Designing a nanobody against a UspA domain-containing protein from Chloroflexota

Target sequence: MIFFRLLYSWPYNFFKKLNIFLDKKQTKFQSILIALSGNSNDYKSVQIAKNLIEKKSGTLTFVHVLEIDLKTPLDAEINEQTIHGDKILSSTLKKYNIEGYNYKSVLLQARDAGPAIISEASNQSAEAIIISKNKNHEQNIFNLSKTTKYILSNSECNVLFIQT

Starting nanobody, numbered sequentially along the chain: QVQLQESGGGLVQAGGSLRLSCAASGTTFIFLTMGWYRQAPGKERELVAGIMLSGYAKYADSVKGRFTISRDNAKNTVYLQMNSLKPEDTAVYYCAVTRVGLSSSPSEYDYWGQGTQVTVSS

Predicted structure:
Amino acid sequence: MIFFRLLYSWPYNFFKKLNIFLDKKQTKFQSILIALSGNSNDYKSVQIAKNLIEKKSGTLTFVHVLEIDLKTPLDAEINEQTIHGDKILSSTLKKYNIEGYNYKSVLLQARDAGPAIISEASNQSAEAIIISKNKNHEQNIFNLSKTTKYILSNSECNVLFIQT
Amino acid sequence: QVQLQESGGGLVQAGGSLRLSCAASGTTFIFLTMGWYRQAPGKERELVAGIMLSGYAKYADSVKGRFTISRDNAKNTVYLQMNSLKPEDTAVYYCAVTRVGLSSSPSEYDYWGQGTQVTVSS
């Protein structure tokens, strides 16, 4: 089941109105950042993004973050992890039929994914960040991951949280 | 400092083939995206092909089926095999590399080569 949330100040009715508006009409977003985890939840995130983006002028930014521990230089060559992250991005571009959309794909190296995603959203002038539920034990709305909590608390744009 | 060295350009008859190569030196970084752009006189620079580390490639519609991009990650080198060349392929071809992923449109690449001339005569 997909659970869709906007920033805390947005009412539930906004998403219903947007759904009606999107029936056979253009979306209203010009820039959406999609945080990719490399699992099946990515499919739902991408489909929602495609429905919300203005196809002609809007840009989809797909991001995956490689978290680098403190013992490794932030700009280090991490070949195995880089190959893995590249496969996440490239399989998204290939698998989910984003042909015909304006898009970018970004692989980041960072100490913490939350700050990196917010910084990249600012760089891309994103109007929304799409994140999905992490595969952690006992996940619910009261037991969110550190990355999810950080993004929800610190984002300056809309946040769409996809729960499956 | 990162340096890009293109080679393989030249003059060729229509229907012929050329293979461009571009080696990146001055770094141990693996670039996520390597690609080729071209610019004909009086026209804007356009994407020809780009390739991600995994081998996923994107081509301009005008070259699909005729051009093949590939990379050798051990040599930090990107190649463009150009077959069935046409006069409209005449341009300066630029190698470009970036640490970011592939884009649907020309994106700002971090480093650019000096270019190599490809001329296709009828």
């Amino acid at each position: 089941m997909i659970f869709f949330r906007l920033l805390y100040s947005w009412p539930y009715n906004f998403f219903k109105k947007l759904n009606i508006f999107l029936d056979k009409k253009q979306t209203k977003f010009q820039s959406i950042l999609i945080a990719l985890s490399g699992n099946s939840n990515d499919y739902k995130s991408v489909q929602i993004a495609k429905n919300l983006i203005e196809k002609k002028s809007g840009t989809l930014t797909f991001v995956h973050v490689l978290e680098i521990d403190l013992k490794t230089p932030l700009d280090a060559e991490i070949n195995e992890q880089t190959i893995h992250g590249d496969k996440i991005l490239s399989s998204t571009l290939k698998k989910y039929n984003i042909e015909g959309y304006n898009y970018k794909s970004v692989l980041l190296q960072a100490r913490d994914a939350g700050p990196a995603i917010i910084s990249e959203a600012s760089n891309q002038s994103a109007e929304a960040i799409i994140i999905s539920k992490n595969k952690n034990h006992e996940q619910n709305i009261f037991n969110l991951s550190k990355t999810t909590k950080y993004i929800l608390s610190n984002s300056e744009c809309n946040v769409l949280f996809i729960q499956t | 400092q990162v340096q890009l060295q293109e080679s393989g350009g030249g003059l060729v008859q229509a229907g012929g083939s050329l293979r461009l190569s571009c080696a990146a030196s001055g770094t141990t970084f693996i670039f996520l995206t390597m690609g080729w752009y071209r610019q004909a006189p009086g026209k804007e620079r356009e994407l020809v092909a780009g390739i991600m580390l995994s081998g996923y490639a994107k081509y301009a519609d005008s070259v699909k089926g005729r051009f093949t991009i590939s990379r050798d990650n051990a040599k930090n080198t990107v190649y463009l095999q150009m077959n069935s060349l046409k006069p409209e392929d005449t341009a300066v071809y630029y190698c470009a590399v970036t640490r970011v992923g592939l884009s649907s449109s020309p994106s700002e690449y971090d480093y650019w080569g000096q270019g190599t001339q490809v001329t296709v005569s009828s």

All structures and binding effects here are computed predictions, not measurements.

Is Ser54Asp deleterious to binding of the target? Yes, it is predicted to be. In CDR2, Ser54 hydrogen-bonds to Asp86 and Ser90 on a target helix. With aspartate, no reliable binding arrangement emerges, plausibly because its negative charge repels Asp86. The starting design remains the parent, the best so far.

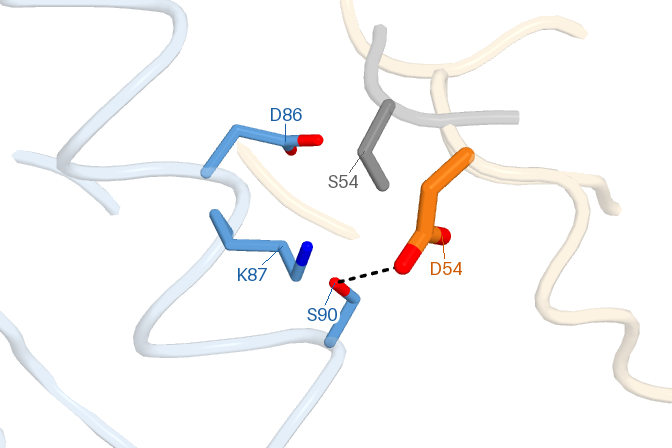
Ser54Asp beside target Asp86, Lys87 and Ser90, with the old side chain gray, the new one orange and target residues blue. Here and below, any dashes link polar atoms that lie close in one sampled model; the text follows the consensus of the predictions, so the two can differ.

Does Leu32Gly represent an improvement? No, predicted binding is neither better nor worse. Leu32 in CDR1 rests against target Leu107, whereas glycine only grazes target Asp86. New contacts may compensate: the binder's Ile30 backbone hydrogen-bonds to target Asn79, and its Lys58 meets target Tyr103. The parent keeps leucine.

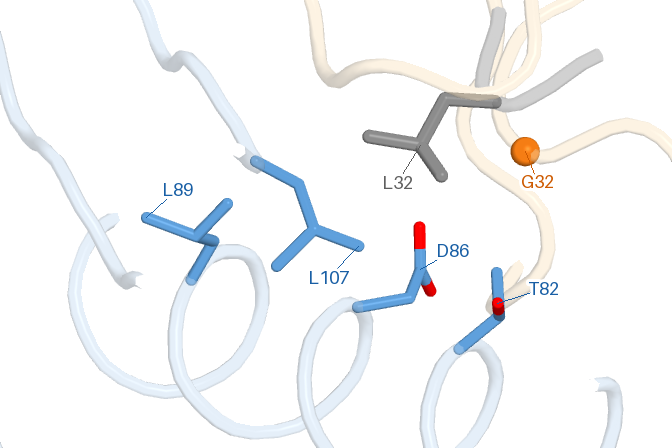
Leu32Gly with target Thr82, Asp86, Leu89 and Leu107.

Would replacing the parent with Phe29Leu/Tyr56Arg/Leu102Ile improve our hit? No, the prediction is a large setback. In the parent, Phe29 touches target Asp75, Tyr56 lies across target Ser90, Leu93 and Lys94, and the backbone of Leu102 in CDR3 bonds to target Ser105. The variant cannot be placed convincingly and is dropped. Arginine near target Lys94 could be unfavorable, but no single swap can be blamed.

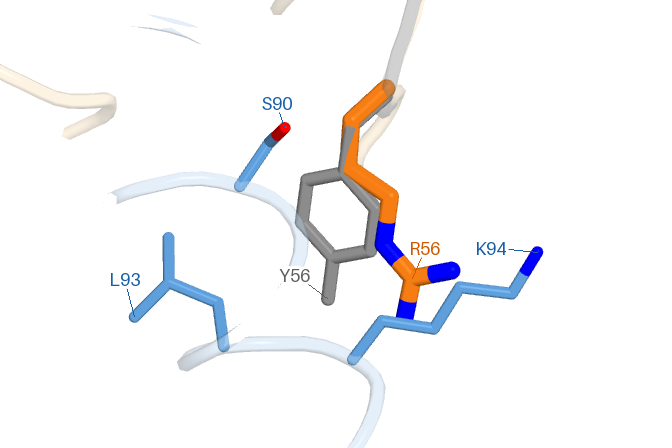
Tyr56Arg laid onto the parent's pose, with target Ser90, Leu93 and Lys94.

Would the binder bind better or worse after Ser54Glu/Tyr56Trp/Ser104Phe? Much worse, by prediction, and its position on the target becomes uncertain. Glutamate again brings an acid toward target Asp86, tryptophan enlarges the ring on the helix, and phenylalanine replaces a serine hydrogen-bonded to the backbone of target Tyr103. Any of these could contribute, and none is kept.

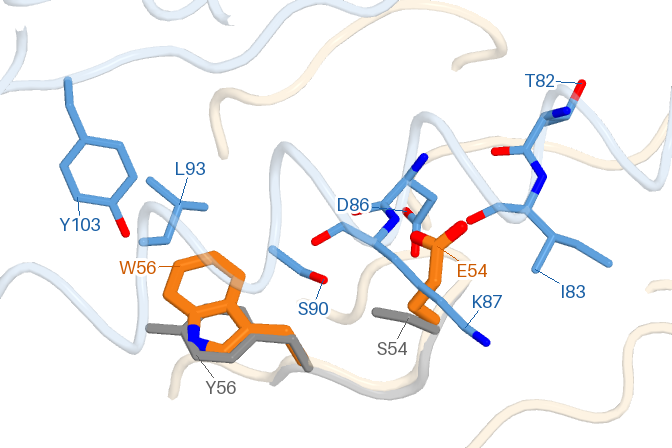
Ser54Glu/Tyr56Trp laid onto the parent's pose, near target Asp86, Ser90 and Leu93.

Does Val100Leu tend to improve or spoil binding? It is predicted to improve it greatly. Val100 in CDR3 only brushes target Ser105, while leucine settles against Val106 on the same target strand. The longer hydrophobic side chain probably reaches nonpolar surface more readily. This variant becomes the parent.

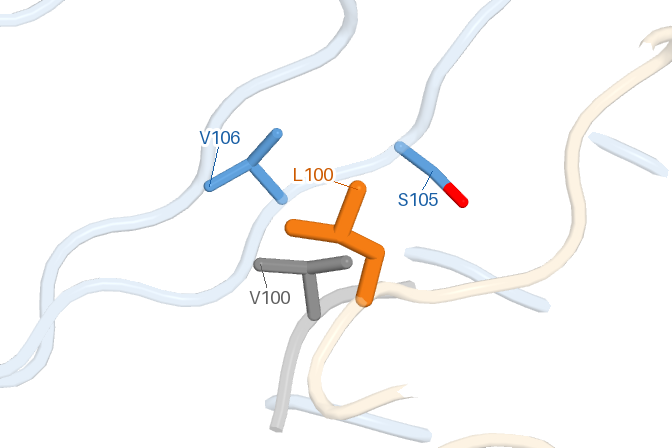
Val100Leu with target Ser105 and Val106.

Does Thr28Lys make this a weaker binder? No, modelled binding is about the same. Thr28 in CDR1 has no lasting contact, and lysine only just reaches Glu77 in a target loop. The charges are complementary, but so fleeting an encounter seems to add little. The parent is unchanged.

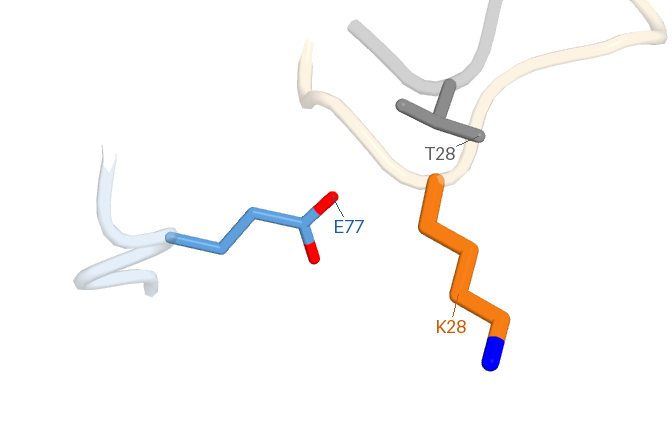
Thr28Lys with target Glu77.

Is Ser104Ala deleterious? Yes, according to the prediction. The binder's Ser104 nestles against target Asn102 and Tyr103, bonding to the Tyr103 backbone through both its own backbone and its hydroxyl. Alanine holds none of these contacts, suggesting that the hydroxyl helps secure this part of CDR3. Binder Leu32 gains a contact with target Asp86, but serine stays.

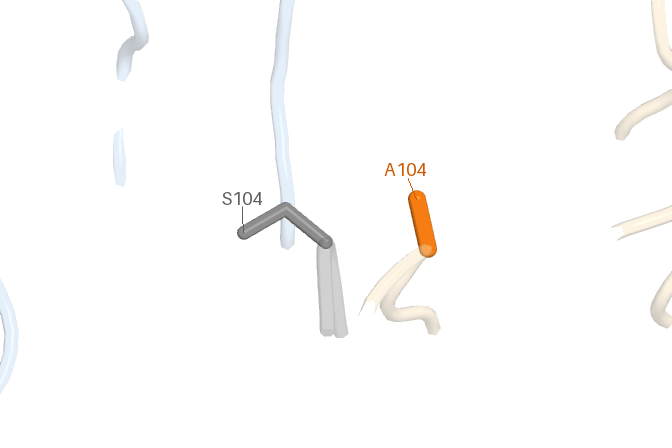
Ser104Ala, with the old binder laid onto the new pose and no target residue close enough to draw.

Does Thr28Lys/Phe29Ser/Ser105Gly represent an improvement? Yes, a predicted improvement. None of the three old residues steadily touches the target in the current parent. Now Lys28 lies against target Glu77, Ser29 skims it, and Gly105 in CDR3 remains out of contact, while binder Ser103 loses its hydrogen bond to the target's Tyr103 backbone. Lysine alone was neutral, so the other swaps may help position it or contribute independently. All three pass into the new parent.

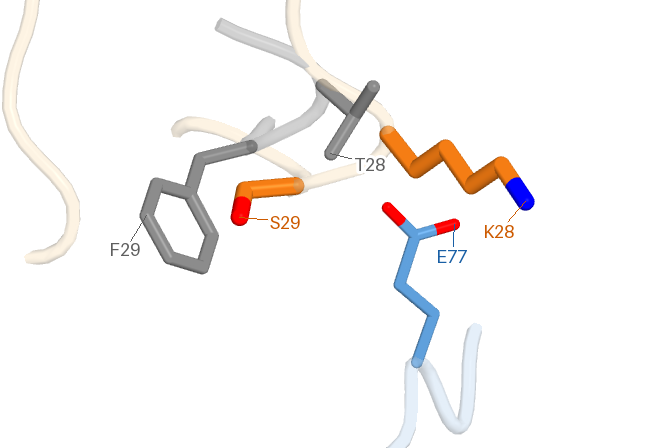
Phe29Ser/Thr28Lys with target Glu77.

Would replacing the parent with Gly101Glu improve our hit? No, it is a large predicted setback. The binder's Gly101 pairs backbone to backbone with target Ser105, while glutamate merely grazes target Leu108. The nanobody shifts, and its Leu102 and Ser104 also lose their backbone bonds to the strand, despite a new salt bridge from binder Lys64 to target Glu99. There may be no room for a side chain in the original arrangement, and glycine stays.

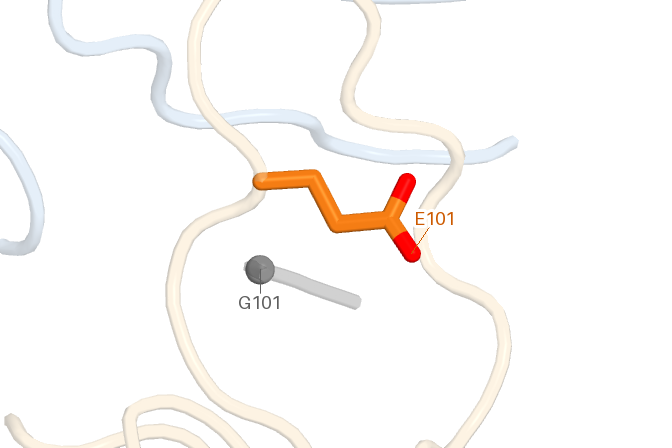
Gly101Glu, with the old binder laid onto the new pose and no target residue close enough to draw.

Would the binder bind better or worse after Ser29Asn/Met52Gln/Ser54Gln? Far worse, the prediction says, with no dependable binding arrangement. Ser29 has only a marginal contact, but Met52 covers target Asp86, Leu89 and Ser90, and Ser54 hydrogen-bonds to that helix. Glutamine may be too polar at 52 or too long at 54, though this round cannot separate the effects. The parent stands.

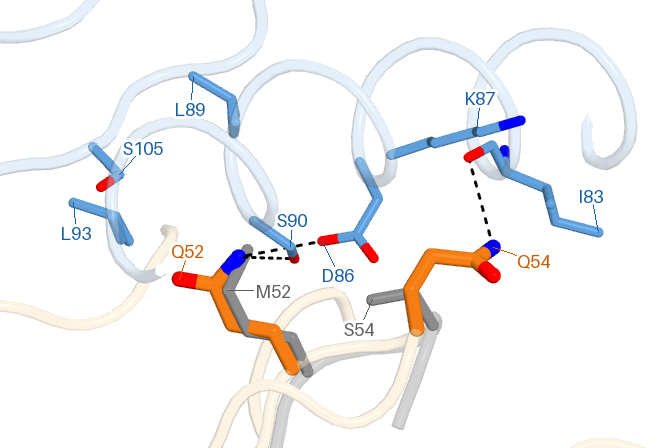
Met52Gln/Ser54Gln near target Asp86, Leu89 and Ser90.

Does Leu53Trp/Ser54Gln/Tyr56Trp tend to improve or spoil binding? It is expected to spoil it badly. Leu53 fits against target Thr82, Ile83 and Asp86, and its backbone bonds to Asp86. Enlarging it along with two CDR2 neighbors may overcrowd the helix face, although the variant gives no trustworthy complex to confirm this. It is set aside.

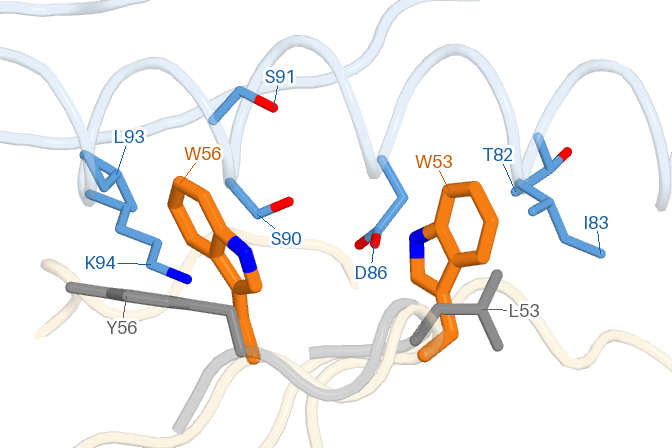
Leu53Trp/Tyr56Trp laid onto the parent's pose, near target Thr82, Ile83, Asp86, Leu93 and Lys94.

Does Ser29Tyr/Leu102Lys/Ser103Ala make this a weaker binder? Yes, much weaker in the prediction. Tyr29 loses serine's light touch on target Glu77, and the nanobody moves. Lys102 meets target Asp75 instead of bonding to target Ser105, and Ala103 leaves target Lys104 for Ala110 and Ala116. The binder's Gly101 and Ser104 lose their strand bonds too, and the new contacts apparently cannot replace that pairing. The swaps are not kept.

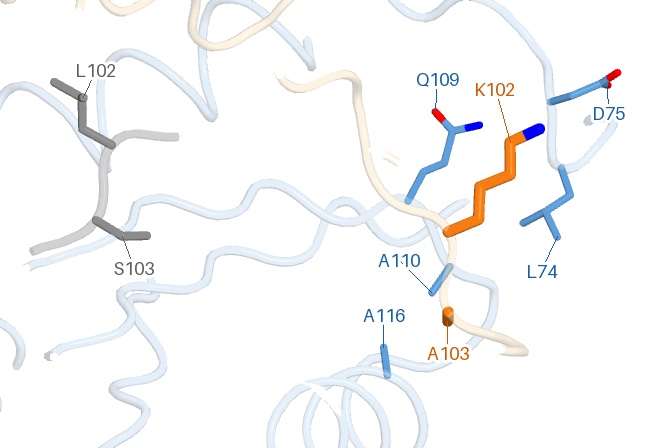
Leu102Lys/Ser103Ala, with the old binder laid onto the new pose, near target Asp75, Ala110 and Ala116.

Is Ile30Leu/Gly101Ser/Ser104Tyr deleterious? Yes, binding is predicted to fall. In a shifted complex, Leu30 extends isoleucine's contact with target Asn79 to Thr82 and Ile83. However, Ser101 pairs with target Gln109 instead of Ser105, Tyr104 has no stable contact, and binder Leu102 loses its backbone bonds. Losing the original strand pairing probably outweighs the extra helix contact, and the parent remains.

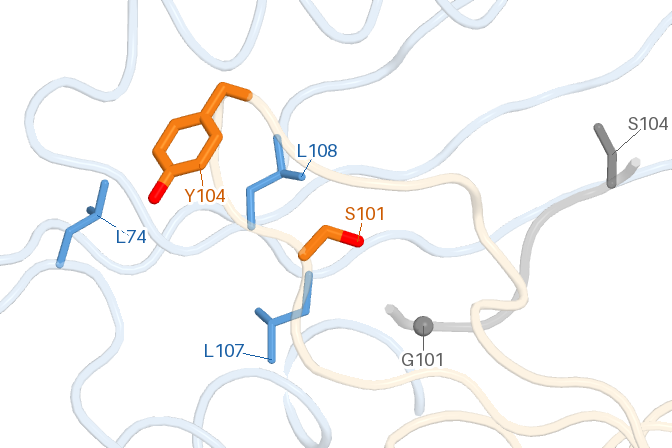
Ser104Tyr/Gly101Ser, with the old binder laid onto the new pose, near target Leu74, Leu107 and Leu108.

Does Gly101Thr represent an improvement? No, a predicted regression. Threonine makes no lasting contact, and as the nanobody shifts, the bonds from its residues 101 and 102 to target Ser105 disappear, as does Leu53's backbone bond to target Asp86. Since a neutral side chain also disrupts the pairing, size or backbone flexibility likely matters here beyond charge. Glycine is retained.

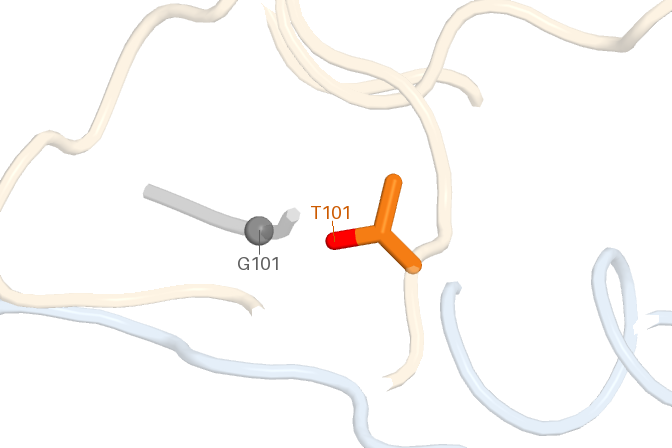
Gly101Thr, with the old binder laid onto the new pose and no target residue close enough to draw.

Would replacing the parent with Lys28Thr/Ser29Tyr/Leu100Val improve our hit? No, a large setback is predicted. Thr28 and the Tyr29 backbone both hydrogen-bond to target Glu77, and Val100 sits against target Val106, which Leu100 only brushes in this parent. These contacts do not explain the loss. Undoing the earlier favorable leucine swap is a suspect, but it is not isolated here. The parent stays.

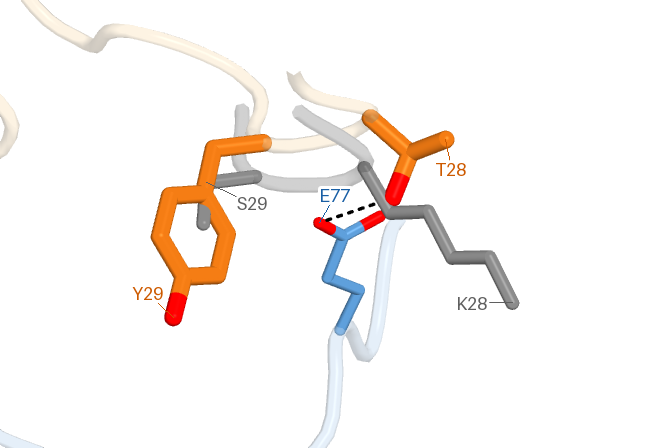
Ser29Tyr/Lys28Thr with target Glu77.

Would the binder bind better or worse after Ser29Gly? Neither, predicted binding is similar. Serine's faint contact with target Glu77 gives way to a hydrogen bond from the glycine backbone. The serine side chain therefore seems dispensable, but the swap is not carried forward.

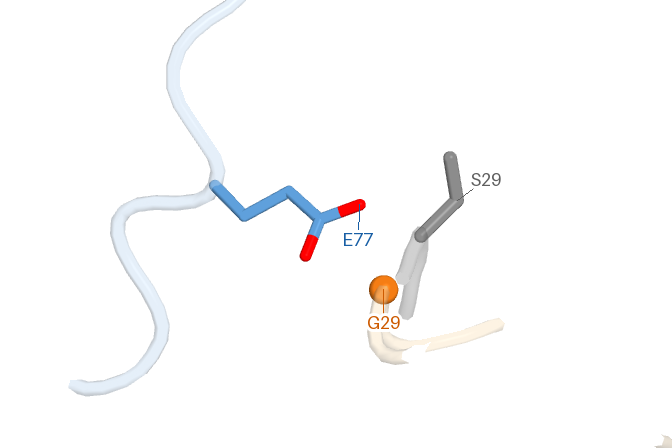
Ser29Gly with target Glu77.

Does Met52Asp/Tyr56Thr/Ser103Asn tend to improve or spoil binding? It is predicted to spoil it severely, and no credible complex forms. Aspartate puts an acid where methionine lay against target Asp86 and Leu89, threonine removes the ring covering target Leu93, and asparagine alters the residue beside target Lys104. Repulsion and lost hydrophobic contact are plausible causes, though untested separately. The parent is kept.

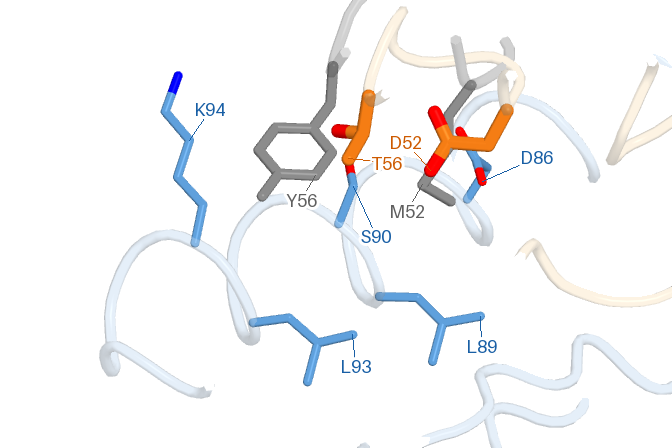
Met52Asp/Tyr56Thr near target Asp86, Leu89, Leu93 and Lys94.

The best design overall comes from round eight and carries Thr28Lys/Phe29Ser/Val100Leu/Ser105Gly. It is predicted to bind far better than the start, with moderate confidence in the modelled interface.

Final sequence: QVQLQESGGGLVQAGGSLRLSCAASGTKSIFLTMGWYRQAPGKERELVAGIMLSGYAKYADSVKGRFTISRDNAKNTVYLQMNSLKPEDTAVYYCAVTRLGLSSGPSEYDYWGQGTQVTVSS

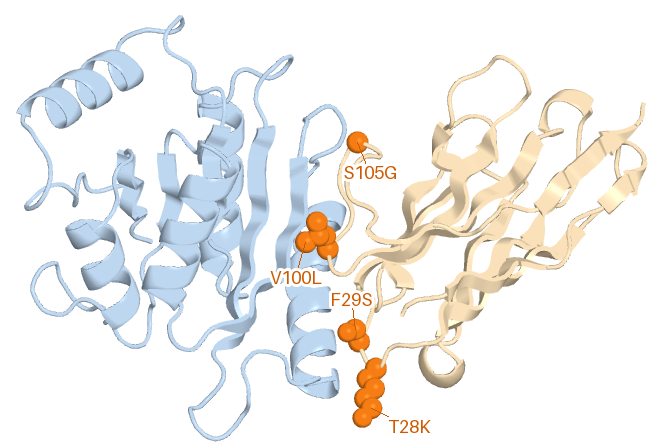
The final complex, with the target pale blue, the binder pale orange and side chains that differ from the start as orange spheres.

What does this target want from a binder? On its helix, the predictions favor keeping the CDR2 set: hydrophobic Met52 and Leu53, aromatic Tyr56, and a small, neutral Ser54 that hydrogen-bonds to target Asp86 and Ser90. Only position 54 was changed alone, so the case for the others is less direct.

Along the target strand, they favor CDR3 backbone pairing, with Gly101 and Leu102 bonded to target Ser105, and Ser104 offering its backbone and hydroxyl to target Tyr103. Leucine at binder position 100, near target Val106, gives the clearest single predicted gain. The final model also has a salt bridge from binder Glu108 to target Lys104, which no swap tested.

CDR1 appears more forgiving, tolerating glycine at 29 or 32, while Lys28 near target Glu77 is favored only together with Ser29 and the binder's Gly105. The predictions argue against acids facing target Asp86, several bulky swaps at once in CDR2, a side chain at binder position 101, and losing the serine at 104.